Engineer: The target is a bacterial histidine kinase, or possibly one domain of it: MALILVIDDSTFQRHMIRTMVESAGHHVLEASNGREGLQLLGSKKPDCVLMDLIMPELNGFSMLKTFQGSHSKIPVVIVTADIQQSTYKQCLELGAVAVLNKPLRPDELHKTIQKALGVKDQAA

The starting design is a 63-residue minibinder: QERGLSIDELERRAYRAFMRFMRAMMRNEREGRGEEDEEEEERAYRAYSRAYRAFTRALRRQQ

In silico complex, binder last:
């Protein structure tokens, strides 16, 4: 049981991700943009962040740097429709604990959240 | 062209396909899997993936 922050600028995509996360028994905070996400990260202290890489107003790589450069140690999982290998490597280099490809699979998402919450898993 | 399919219609199709896949997935997880159940789940996943991509393509074109 954990509190998961979901950052995605698409209402529909956030709802699908929420449905998957709640099916694993976790609670969800939603943010529709990076600014809202940063505010919730500071005020609510979620256990894990699921963040879309591609958002109109702020580059997801920049958001990842911001999250990792803060004093927060909250794990970040990137969710993206971008399937390029260089993107996966860059996210991991910037400190993301995992990168998932859209459309998501619930079993893969559930395992990834467990990894982020501190259960040992295969590293990239 | 994709005449007759609004972005709202594409969204509803994607949501229905998503929910069908979620139901199949969660049922198989609880009850174990037979060969027919695995085939249904895979078909539902493929339908979900197709509907999702159609909706997201339409959404990106609107932007």

What does the site look like?

Analyst: On the target, Phe12, Gln13, His15, Met16, Thr19, Met20 and Ser23 form a helical face. Beside it, a loop of Lys102, Pro103, Leu104 and Arg105 leads into a helix carrying Pro106, Asp107 and His110. The starting binder has no reliably placed pose. All structures and outcomes here are predictions, and none rests on a binding measurement.

Engineer: What does Glu11→Asp + Phe55→Arg do, with one swap in each binder helix?

Analyst: Predicted binding is essentially unchanged. Asp11 rests against target Phe12 and Arg55 hydrogen-bonds to target Ser10, but these contacts bring no clear gain. The starting design remains the parent sequence.

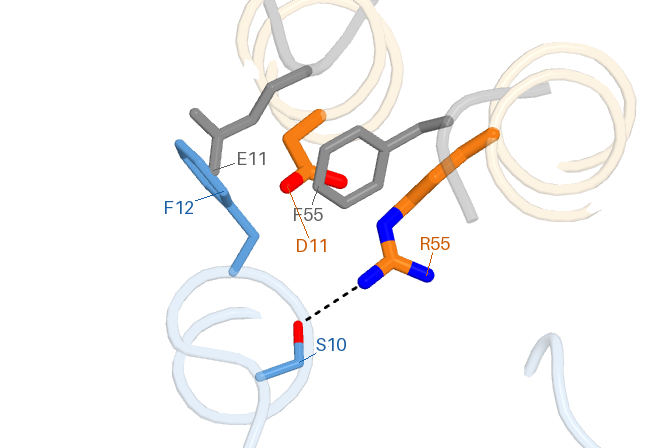
Glu11→Asp + Phe55→Arg near target Ser10 and Phe12, with old side chains in gray, new ones in orange and target residues in blue. Here and below, any dashes link polar atoms that lie close in one sampled model; some don't hold up in repeat predictions, and the text doesn't count them.

Engineer: And Met25→Val + Tyr52→Leu, in the first and second helices respectively?

Analyst: It scores level with the parent sequence and is not kept. Both side chains become smaller and aliphatic, and the binder's placement stays uncertain.

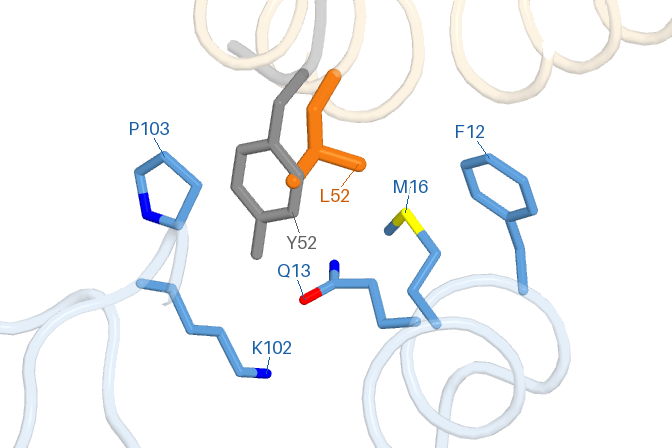
Tyr52→Leu with target Phe12, Gln13, Met16, Lys102 and Pro103.

Engineer: What about Tyr52→Arg?

Analyst: That ranks worse. A flexible, positive side chain replaces an aromatic ring, but neither version docks convincingly, so contacts cannot explain the drop.

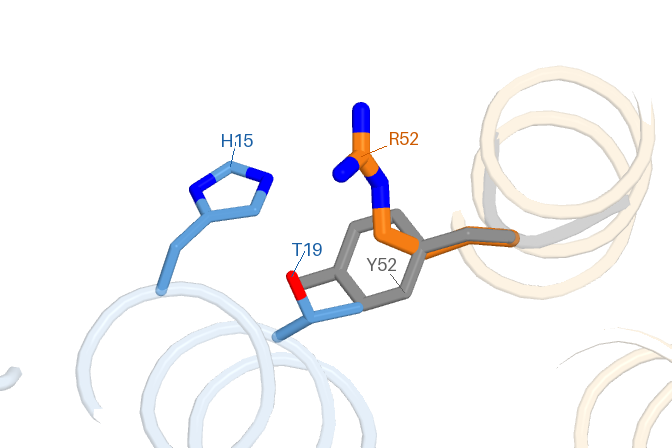
Tyr52→Arg near target His15 and Thr19, with the old binder laid onto the new pose.

Engineer: How does Phe18→Leu fare, in the first helix?

Analyst: It is expected to reduce affinity. Leucine is hydrophobic but lacks the ring's broad surface, which may matter here, though no dependable pose confirms it.

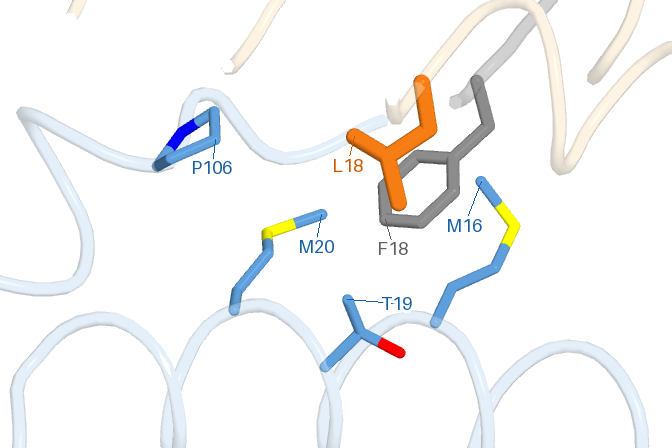
Phe18→Leu with target Met16, Thr19, Met20 and Pro106.

Engineer: Take Tyr45→Gly + Phe55→Val, both in the second helix.

Analyst: The candidate ranks about the same. Losing these rings may cost little because the binder has no settled interface to lose. The parent sequence stands.

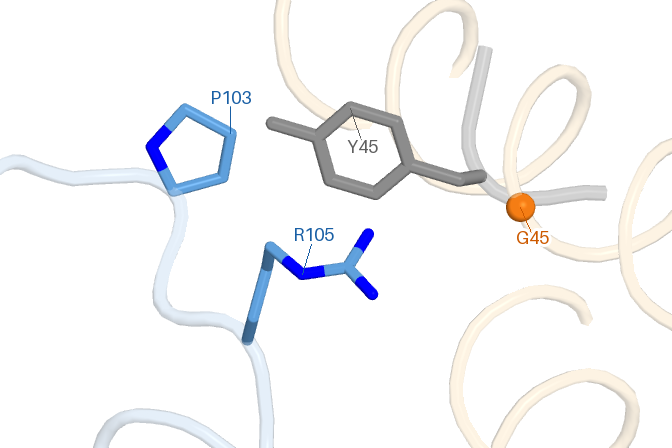
Tyr45→Gly near target Pro103 and Arg105.

Engineer: What happens with Glu11→Gln + Tyr45→Trp?

Analyst: Predicted binding is improved, and this becomes the parent sequence. The binder now takes a defined position, with Gln11 against target Phe12 and Trp45 against target Pro103, Leu104 and Arg105. A large indole can plausibly cover proline and the aliphatic stretch of arginine together, but this candidate cannot divide the credit between the swaps.

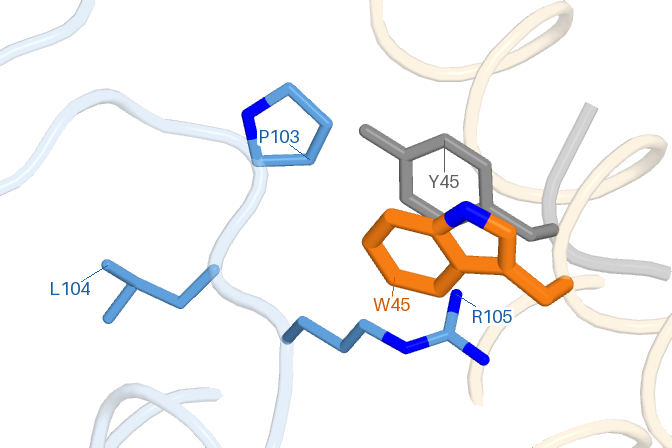
Tyr45→Trp with target Pro103, Leu104 and Arg105.

Engineer: From there, Trp45→Asp + Arg53→Val?

Analyst: The modelled interface deteriorates sharply. Trp45 covers the target loop in the parent sequence, while Arg53 only grazes target Lys102 and Pro103. With both replaced, the pose becomes unreliable.

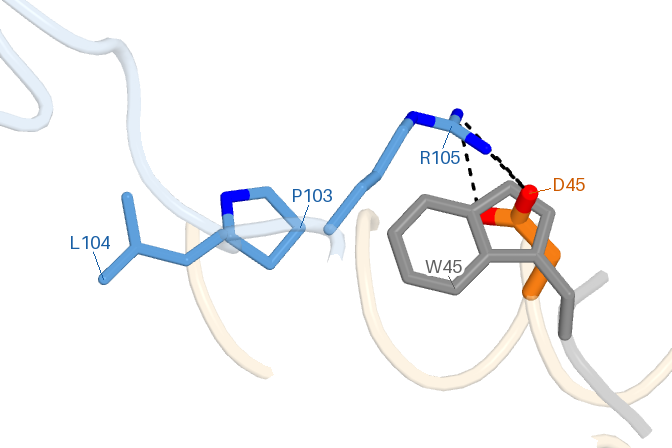
Trp45→Asp, one of the paired swaps, beside target Pro103, Leu104 and Arg105.

Engineer: And Trp45→Asp alone?

Analyst: It also scores far below the parent sequence, so this swap is enough to unsettle the pose. Aspartate might seem a natural partner for target Arg105, but the loop appears to need broad packing that a small carboxylate cannot supply.

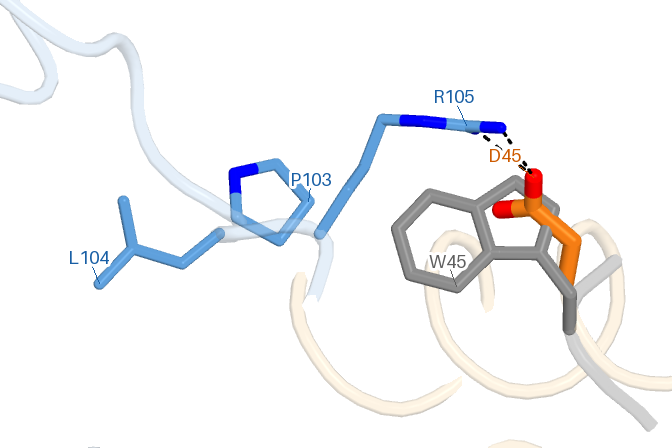
Trp45→Asp with target Pro103, Leu104 and Arg105.

Engineer: What does Phe18→Tyr do?

Analyst: Predicted binding is reduced. Phe18 lies against target Met16, Thr19 and Met20, whereas the tyrosine version has no trustworthy placement. The hydroxyl probably suits this largely nonpolar patch poorly. Together with the earlier leucine, that suggests a preference for an unsubstituted ring.

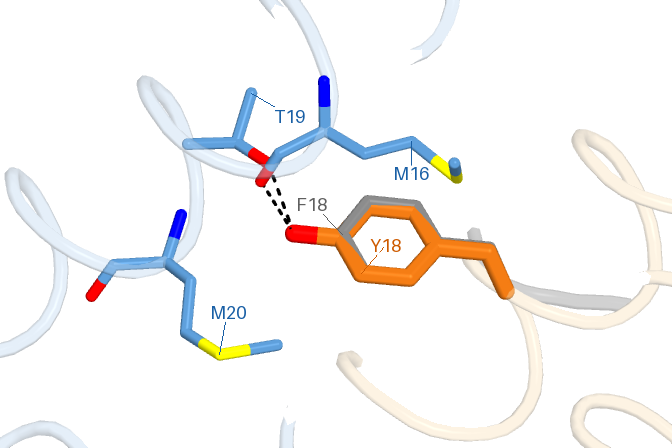
Phe18→Tyr with target Met16, Thr19 and Met20.

Engineer: One helical turn back, Tyr15→Met?

Analyst: The ranking hardly moves, and Tyr15 stays. Tyrosine touches target Phe12 and His15 and hydrogen-bonds to the latter. Methionine gives up that bond but keeps the packing and reaches target Met16, while binder Ala14 settles against target Phe12. The gains may offset the loss.

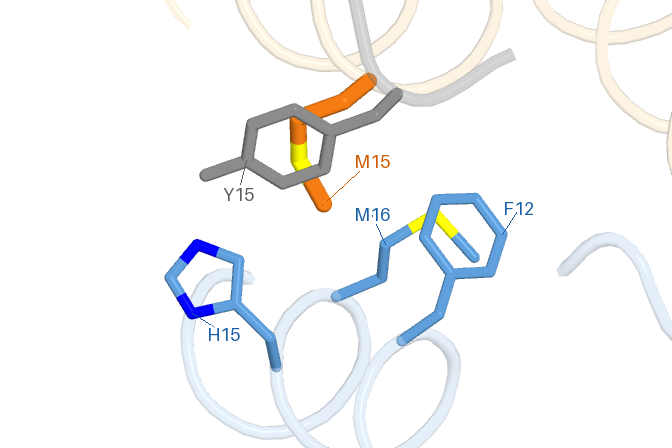
Tyr15→Met with target Phe12, His15 and Met16.

Engineer: How about Gln11→Ile + Trp45→Tyr?

Analyst: This ranks worse. Gln11's contact with target Phe12 and Trp45's cover of the loop give way to an uncertain pose. Tyrosine's smaller ring may be insufficient, as the starting design also suggests, but isoleucine could share the blame.

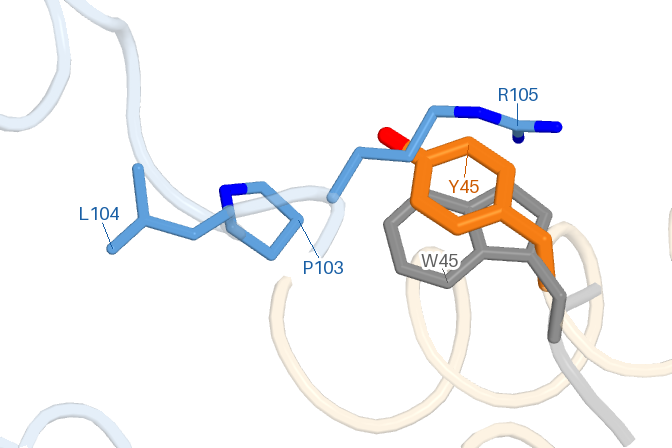
Trp45→Tyr with target Pro103, Leu104 and Arg105.

Engineer: And Gln11→Glu + Phe55→His?

Analyst: Predicted binding holds steady, so the parent sequence stays. Both positions still touch target Phe12, and binder Ala14 packs there too. Since the original glutamate returns without evident cost, Trp45 is the likelier source of the earlier gain.

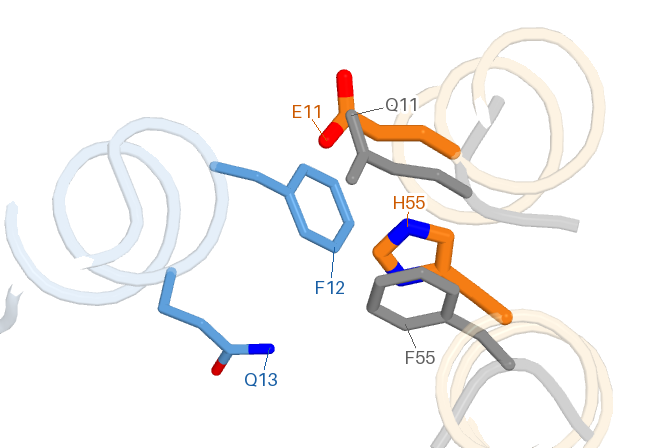
Gln11→Glu + Phe55→His near target Phe12 and Gln13.

Engineer: What comes of Phe21→Tyr, in the first helix?

Analyst: It scores about the same and is not adopted. Either ring leans on target Pro106, and the hydroxyl adds no evident interaction.

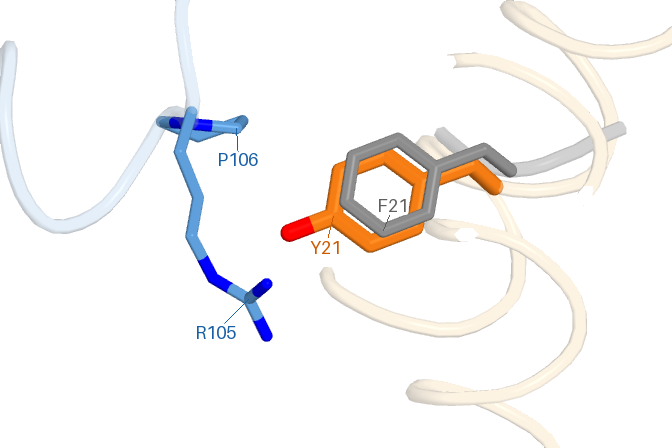
Phe21→Tyr with target Arg105 and Pro106.

Engineer: And Phe21→Leu?

Analyst: The modelled interface improves greatly, making this the parent sequence. Leucine keeps the contact with target Pro106, and binder Met25 now reaches target His110. A side chain more compact than either ring may let the helix seat more snugly.

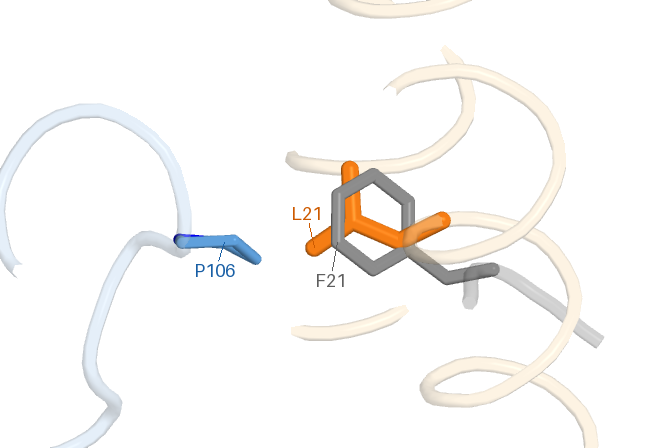
Phe21→Leu against target Pro106.

Engineer: What about Ala14→Val + Tyr48→Phe, one in each helix?

Analyst: The pair is expected to enhance affinity, and both swaps carry forward. Ala14 only brushes target Phe12, whereas valine packs against it and target Met16. Phe48 keeps tyrosine's contacts with target Met16 and Pro103 without the hydroxyl. Fuller packing and a less polar ring could each help, but neither swap is isolated.

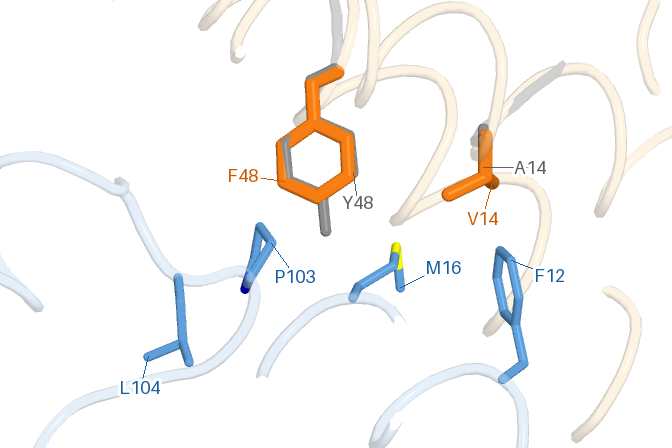
Ala14→Val + Tyr48→Phe with target Phe12, Met16, Pro103 and Leu104.

Engineer: And Met22→Phe + Phe55→Trp?

Analyst: It scores below the parent sequence. Met22 touches target Thr19, Met20 and Pro106, while phenylalanine keeps only Thr19 of these and picks up target Ser23. Binder Met25 also loses target His110. Trp55 keeps target Phe12 and adds Gln13. A rigid ring at 22 may fit less well than flexible methionine, although the bulkier Trp55 could contribute.

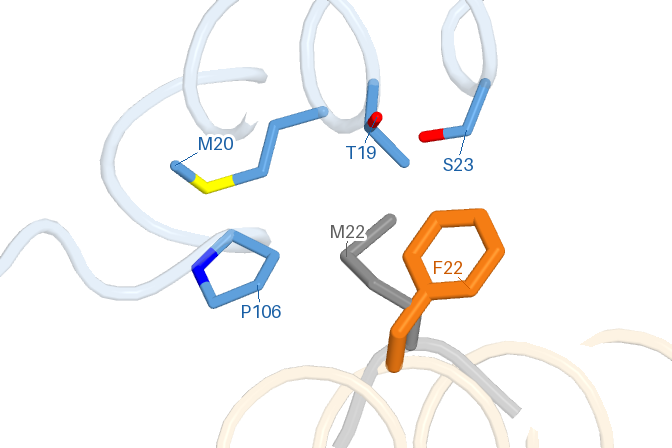
Met22→Phe with target Thr19, Met20, Ser23 and Pro106.

Engineer: Which design comes out best overall?

Analyst: The one carrying Glu11→Gln + Ala14→Val + Phe21→Leu + Tyr45→Trp + Tyr48→Phe. It ranks far better than the start and has a confidently predicted interface.

Its sequence is: QERGLSIDELQRRVYRAFMRLMRAMMRNEREGRGEEDEEEEERAWRAFSRAYRAFTRALRRQQ

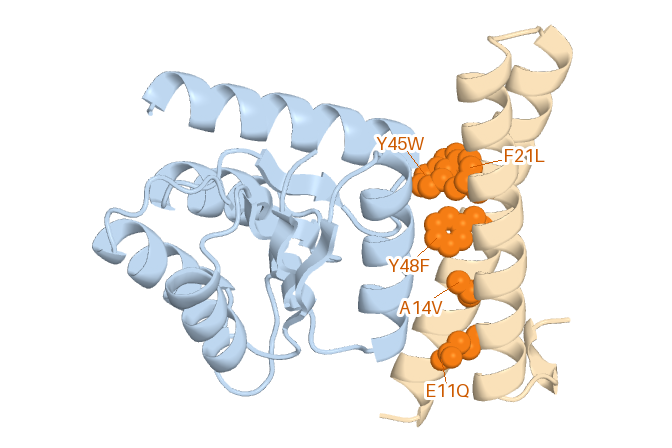
The whole final complex, with the target pale blue, the binder pale orange and side chains that differ from the start as orange spheres.

Engineer: So what does this target want from a binder?

Analyst: The predictions favor mostly nonpolar packing with carefully matched sizes. The clearest preferences are a large aromatic, Trp45, over the target's Pro103–Arg105 loop, a plain Phe18 ring on target Met16, Thr19 and Met20, and a compact Leu21 on target Pro106. Binder Val14 and Phe48, supported only as a pair, both meet target Met16, while flexible Met22 and Met25 extend the packing toward target Pro106 and His110.

Polar contacts accompany this core: binder Tyr15 hydrogen-bonds to target His15, binder Tyr52 does so to target Gln13, and binder Glu42 forms a salt bridge with target Arg105. Binder Glu41 sits near the like-charged target Asp107, a possible liability that no candidate probes. Binder positions 11, 15 and 55 tolerate some variation.

In the binder, the predictions argue against aspartate at 45, leucine or tyrosine at 18, aromatic rings at 21 and, less certainly, arginine at 52 or added bulk at 22 and 55 together.